User: The target is an XRE family transcriptional regulator from unclassified Caudoviricetes.

Target sequence: MSIRTQLCNIVKDLKQEYKLTYDDIVTLGEGAYHKSQLVSVIKHNGNNVSVEVITDIINSLGCSVEVHTRNRSDLQRVKKRLETLVSKG

Starting nanobody, numbered sequentially: QVQLVESGGGLVQAGGSLRLSCAASGSIFYTNPVGWYRQAPGKQRELVAAIEFNTIYIYADSVKGRFTISRDNAKNTVYLQMNSLKPGDTAVYYCNLRRYTGDGSTNYWGQGTQVTVSS

Computed backbone of the complex, before any changes:
């Protein structure tokens, strides 16, 4: 499941759990996003809506998003590869 | 069917810590969304923390920096480490697991564990 879909699911879940209307959420957004974007997140998996906007919706609902990397050894491998590439220059 | 049982609640002084555990019957797939919600008397149940597919972590702003959600899929257990507790954290804490089906989702809830923070 894509990160976009995961974030959209969070918005759907919070809307349902908090029993909020579309207009309630747009009001909480204080101009950070439009109702058409919210409709897209709820009904169309965020089609043509940036991840930043979806995160803004989540923030307006009183929550924060963290993205956790799965494997720190992958980062170390990437850094080692970069060092190798730069030394060949 | 999935059954969830919370434990670790209790009475604690403000500034203290508690660790909540949620044991699931059956296998927890590491991609299943899991979370903790809380409900204080007379208030609507609210999200505290959630893990979406092992990558996206969600925290309520009121607990960010103080609470940490984690999961141990080998033990079928979800945890909530609660530090710097405040009287406003007093609530019944519920474990939640969501299992997606082809055309929807099913939510599973535990019975809750009471957390009481005294001043």
């Amino acid at each position: 499941m894509s990160i976009r879909t995961q974030l959209c699911n969070i918005v759907k879940d919070l809307k349902q759990e908090y029993k909020l209307t579309y207009d309630d959420i747009v009001t909480l957004g204080e101009g950070a996003y439009h109702k058409s974007q919210l409709v897209s997140v709820i009904k169309h998996n965020g089609n043509n809506v940036s991840v930043e906007v979806i995160t803004d919706i989540i923030n307006s609902l009183g929550c924060s998003v963290e993205v956790h990397t799965r494997n720190r050894s992958d980062l170390q491998r990437v850094k080692k590869r970069l060092e190798t590439l730069v030394s060949k220059g | 069917q999935v059954q969830l049982v919370e434990s670790g609640g209790g009475l604690v002084q403000a500034g203290g810590s508690l660790r909540l555990s949620c044991a699931a019957s059956g296998s927890i797939f590491y991609t299943n969304p899991v979370g903790w919600y809380r409900q204080a008397p007379g208030k609507q149940r609210e999200l505290v923390a959630a893990i979406e597919f092992n990558t996206i972590y969600i925290y309520a702003d009121s607990v960010k920096g103080r609470f940490t959600i984690s999961r141990d899929n080998a033990k079928n257990t979800v945890y909530l480490q609660m530090n710097s507790l405040k009287p406003g954290d007093t609530a019944v804490y519920y474990c939640n697991l969501r299992r997606y089906t082809g055309d929807g989702s099913t939510n599973y809830w535990g019975q809750g564990t009471q957390v009481t923070v005294s001043s």

Advisor: All structures and binding changes here are computational predictions, not observations.

User: Can Tyr57→Phe with Arg98→Ser be regarded as beneficial for engaging the target?

Advisor: No, the pair is predicted to be inconsequential. In CDR2, Phe57 keeps the backbone hydrogen bond to target Glu66 and the packing on His68, so the hydroxyl seems dispensable. In CDR3, Ser98 replaces a salt bridge to target Asp13 with a hydrogen bond. The starting design remains the baseline.

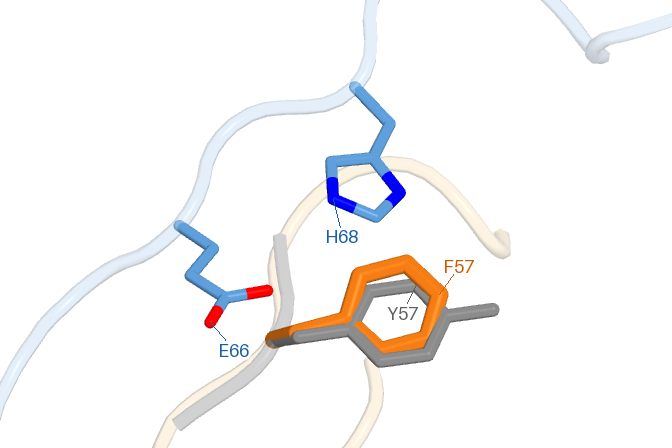
Tyr57→Phe beside target Glu66 and His68, with the old side chain gray, the new orange and target residues blue. Each close-up shows one of several predicted models, with close polar atoms joined by dashes; a bond that most other predictions lack is treated as absent in the text.

User: Say what Tyr59→Trp with Arg98→Leu does to the interaction.

Advisor: It is predicted to loosen it greatly, leaving no reliable binding pose. Tyr59 pairs its backbone with target strand residue Ser64 and lies against Glu66. Tryptophan may be too bulky there, or leucine may suit the charged Asp13 poorly.

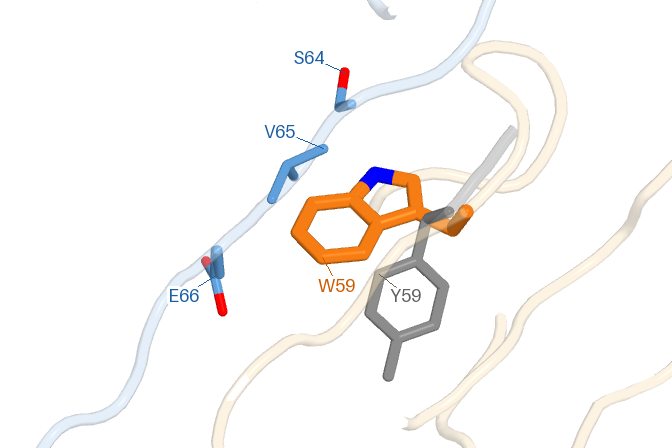
Tyr59→Trp with target Ser64, Val65 and Glu66.

User: What is the expected effect of Thr55→Trp, Tyr59→Leu and Tyr100→Gly?

Advisor: They are expected to diminish binding. Trp55 and Leu59 preserve their backbone bonds, and Trp55 adds contact with target Ile3. Gly100, however, gives up tyrosine's packing and hydrogen bond at target Asn9 and only grazes Met1. That is a plausible cause, though not isolated.

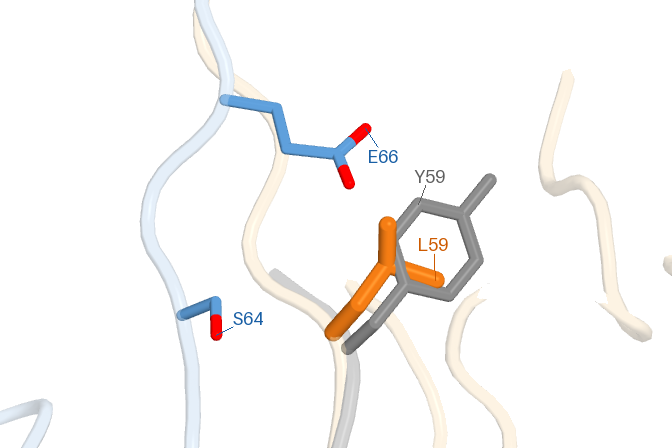
Tyr59→Leu with target Ser64 and Glu66.

User: Is the Glu52→Tyr, Ser105→Lys mutant worse at binding than the baseline?

Advisor: No, it is predicted to be far better, and becomes the baseline. Glu52 placed a negative charge near Asp13 on the target's helix. Tyr52 hydrogen-bonds to that aspartate and packs against Asn9 and Ile10. Ser105 had no lasting contact, whereas Lys105 forms a salt bridge with Asp13 and a hydrogen bond with Gln16. The binder's Arg98 also reaches target Glu17. Both mutations plausibly help by complementing this acidic patch.

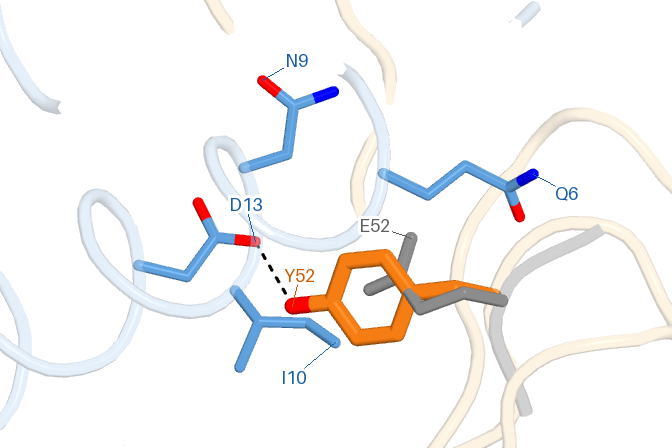
Glu52→Tyr with target Gln6, Asn9, Ile10 and Asp13.

User: Does Phe53→Tyr with Ile58→Asp reduce binding?

Advisor: Yes, sharply in the prediction, with no credible complex. Phe53 rests on target Met1 and Gln6, and the binder's Ile58 on Cys63. Putting a charge into that greasy spot between helix and strand seems costlier than adding a hydroxyl at 53.

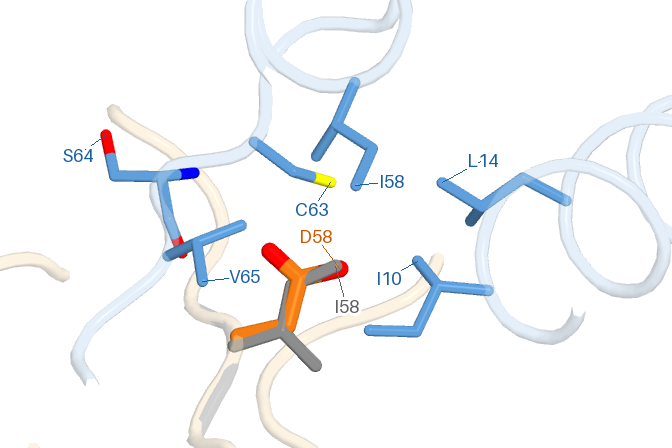
Ile58→Asp, overlaid on the baseline pose, near target Ile10, Leu14, Cys63 and Val65.

User: Is Ile56→Trp with Arg98→Lys beneficial?

Advisor: No, the modelled effect is negligible. Ile56 touches target Ile3, Gln6 and Leu7. Tryptophan extends to Ile10, Val65 and Val67 and hydrogen-bonds to Gln6. Lys98 keeps the salt bridge to target Glu17 but loses the one to Asp13. Gains and losses may cancel, and the baseline stands.

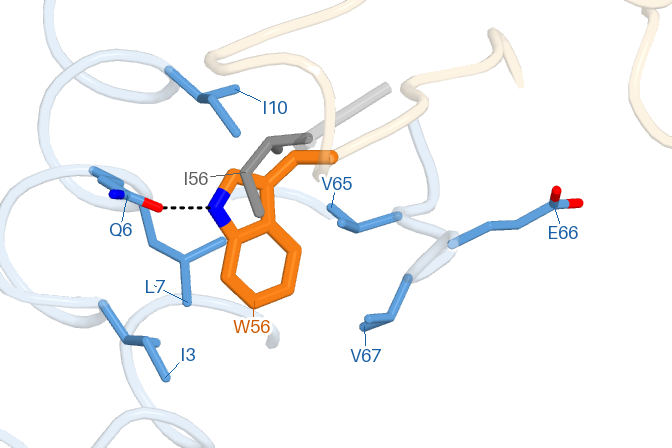
Ile56→Trp among target Ile3, Gln6, Leu7, Ile10, Val65 and Val67.

User: What do Ile58→Lys and Tyr100→Lys do to the interaction?

Advisor: They are predicted to loosen it severely, and no dependable pose emerges. Lys58 brings a charge to the nonpolar contact with target Cys63, while Lys100 removes a ring that packs on Asn9 and hydrogen-bonds to Asp13. Either could be responsible.

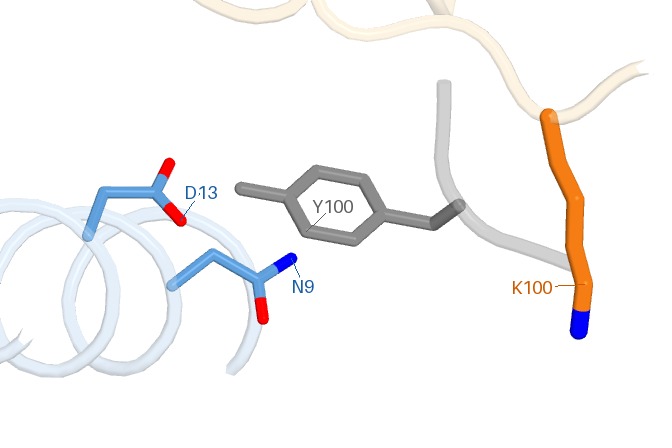
Tyr100→Lys, overlaid on the baseline pose, with target Asn9 and Asp13.

User: What effect is expected from Tyr52→Lys, Thr55→Arg and Arg98→Tyr?

Advisor: Binding is expected to diminish greatly, with no trustworthy pose. The mutant gives up Tyr52's fit against the target helix and Arg98's salt bridges to Asp13 and Glu17. It also puts a long cation where Thr55 pairs with target His68.

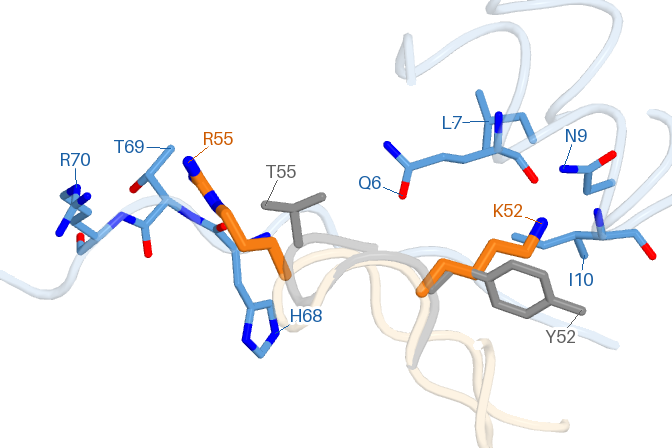
Tyr52→Lys and Thr55→Arg, overlaid on the baseline pose, near target Gln6, Asn9, Ile10 and His68.

User: Is the Ile58→Phe, Tyr59→Leu, Arg98→Trp mutant worse than the baseline?

Advisor: Yes, it is predicted to be far worse, with no convincing placement. Phe58 may crowd the space by target Cys63, Leu59 removes the ring lying on Glu66, and Trp98 cannot form salt bridges. Their shares cannot be separated.

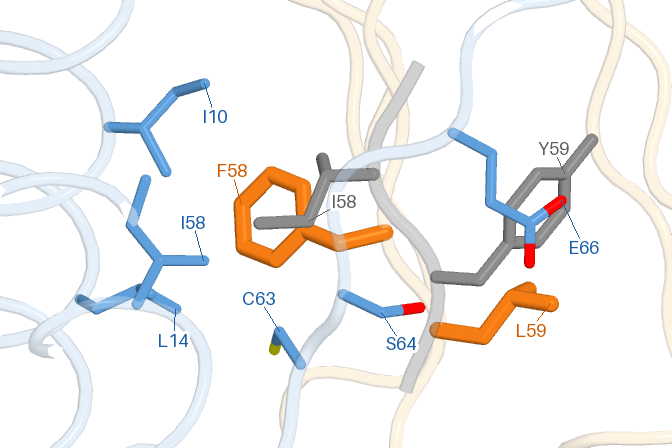
Ile58→Phe and Tyr59→Leu near target Ile10, Cys63, Ser64 and Glu66.

User: Does Phe53→His with Tyr59→Phe reduce binding?

Advisor: No, predicted binding holds, and the baseline is unchanged. His53 still rests on target Met1 and Gln6. Phe59 keeps the backbone bond to Ser64 and the packing on Glu66, so this hydroxyl also looks unnecessary.

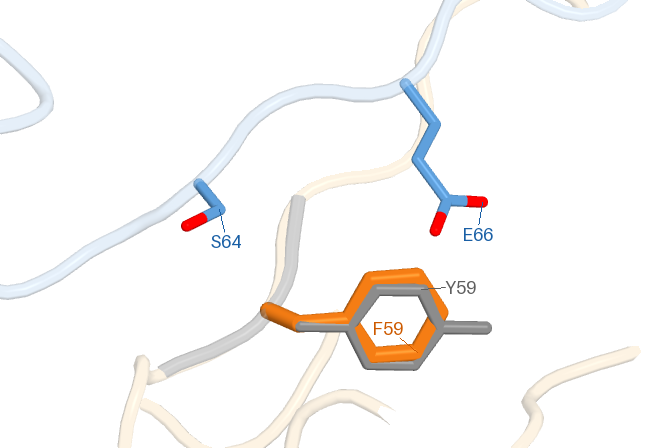
Tyr59→Phe with target Ser64 and Glu66.

User: Can Phe53→Gly, Ile56→Thr and Ile58→Val be regarded as beneficial?

Advisor: Yes, together they are predicted to be beneficial, and this mutant becomes the baseline. Gly53 gives up nearly all contact. Thr56 trades packing on target Ile3 and Leu7 for a hydrogen bond to Gln6, and Val58 touches Ile10 as well as Cys63. The binder's Thr55 now also bonds to Gln6, and Tyr52 packs more broadly. Smaller side chains may let CDR2 settle against the helix.

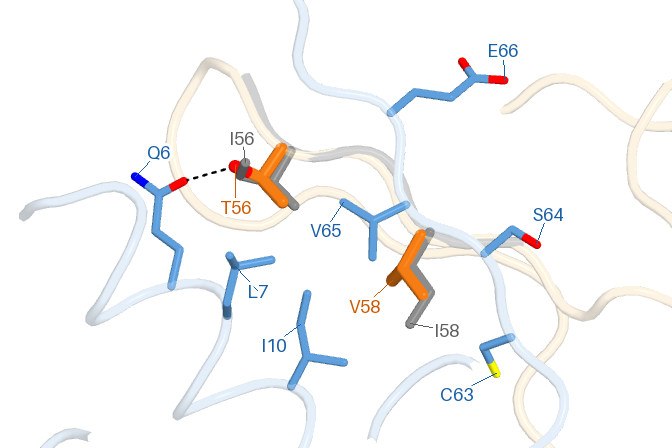
Ile56→Thr and Ile58→Val near target Gln6, Leu7, Ile10 and Cys63.

User: Say what Tyr52→Lys with Arg98→Ser does to the interaction.

Advisor: It loosens it drastically in the prediction, and no reliable pose remains. Tyr52 spans target Gln6, Asn9, Ile10 and Asp13, a surface flexible lysine probably covers poorly. Ser98 was tolerated earlier, which points toward position 52, but Arg98 has since gained a salt bridge to target Glu17 and may matter more.

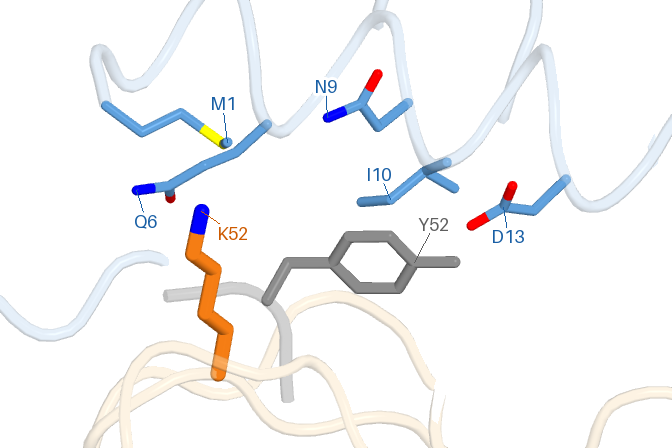
Tyr52→Lys, overlaid on the baseline pose, with target Gln6, Asn9, Ile10 and Asp13.

User: What is the expected effect of Thr31→Asp, Val34→Met and Thr55→Ile?

Advisor: Essentially none is expected, so the baseline stays. In CDR1, Thr31 only brushes target Met1, while Asp31 and both versions of residue 34 make no lasting contact. Ile55 loses the hydrogen bond to target Gln6 but gains packing on Ile3 and keeps the backbone bond to His68.

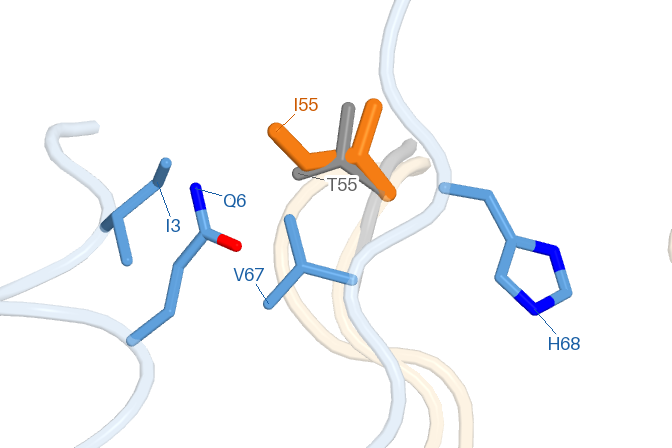
Thr55→Ile with target Ile3, Gln6, Val67 and His68.

User: Is the Tyr52→Ser, Lys105→Tyr mutant worse than the baseline?

Advisor: Yes, its predicted binding is far worse. Ser52 still touches target Gln6 and Ile10 but loses Asn9 and Asp13. Tyr105 keeps a hydrogen bond to Gln16 but has no salt bridge. Target Asp13 thus loses two partners at once, which likely explains the drop.

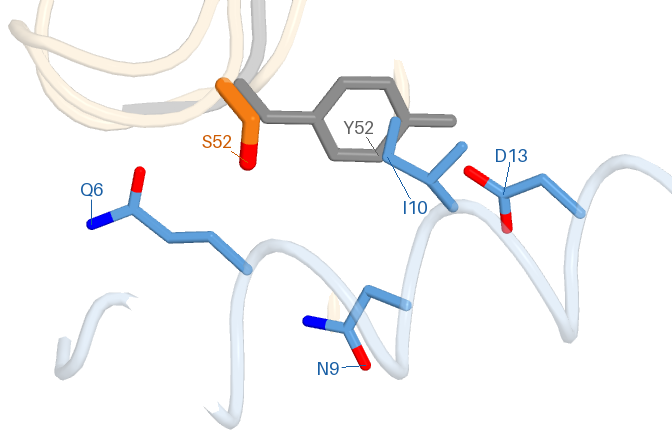
Tyr52→Ser with target Gln6, Asn9, Ile10 and Asp13.

User: Does Pro33→His with Val58→Ser reduce binding?

Advisor: Yes, the predicted reduction is large. His33 gains a hydrogen bond to target Asp13, where proline had no steady contact. Ser58 bonds to the backbone of target Ser64 but loses valine's packing on Ile10 and Cys63. The new bonds apparently cannot replace that nonpolar contact, though removing proline could also disturb CDR1.

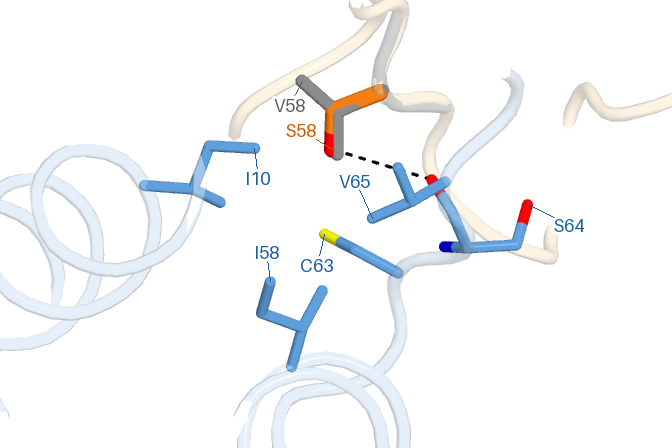
Val58→Ser near target Ile10, Cys63, Ser64 and Val65.

User: Are Thr56→Glu, Tyr57→Asn and Arg98→Asn beneficial?

Advisor: No, they are predicted to be highly detrimental, with no credible pose. Glu56 replaces threonine's bond to target Gln6 with a charge near nonpolar residues. Asn57 removes the ring on His68, and Asn98 forfeits the salt bridges to Asp13 and Glu17. Any of these could contribute.

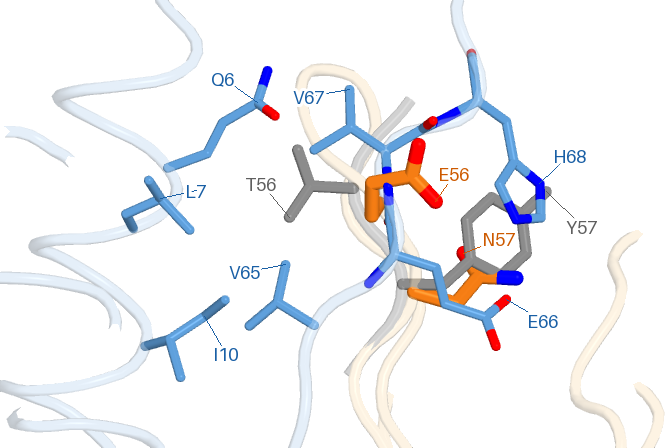
Thr56→Glu and Tyr57→Asn, overlaid on the baseline pose, near target Gln6, Leu7, Glu66 and His68.

User: Which design is best overall, and what does this target want?

Advisor: The best carries Glu52→Tyr, Phe53→Gly, Ile56→Thr, Ile58→Val and Ser105→Lys. It is predicted to bind far better than the start, with a confidently modelled interface.

Final sequence: QVQLVESGGGLVQAGGSLRLSCAASGSIFYTNPVGWYRQAPGKQRELVAAIYGNTTYVYADSVKGRFTISRDNAKNTVYLQMNSLKPGDTAVYYCNLRRYTGDGKTNYWGQGTQVTVSS

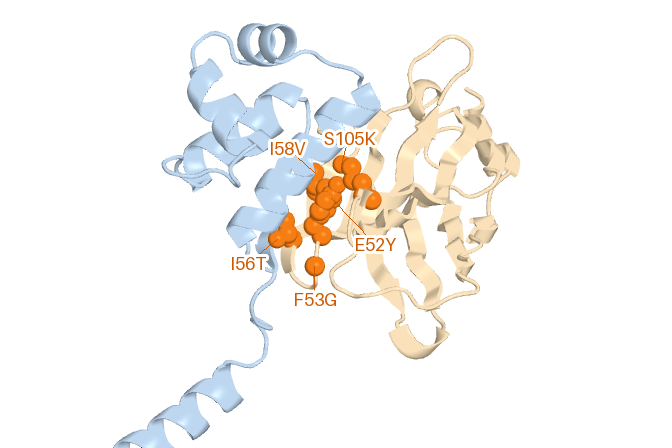
The whole final complex, with the target pale blue, the binder pale orange and the changed side chains as orange spheres.

The predictions favor a binder that grips both the target's helix and its strand. On the helix, the acidic Asp13 and Glu17 suit Tyr52 and positive side chains at binder positions 98 and 105, with Tyr100 retained nearby. Framework residues 37 and 44 to 47 cover target Leu14, Glu17 and Tyr18.

Along the strand, binder residues 55, 57, 59 and 61 pair their backbones with target His68, Glu66, Ser64 and Gly62. Tyrosine or phenylalanine serves at 57 and 59, and threonine or isoleucine at 55. Between helix and strand, the predictions favor a compact hydrophobic residue at 58, best as valine alongside Gly53 and Thr56.

They disfavor an acid facing target Asp13, lysine or serine in place of Tyr52, and charged, polar or aromatic residues at 58. Because the mutations come in groups, each preference is an inference.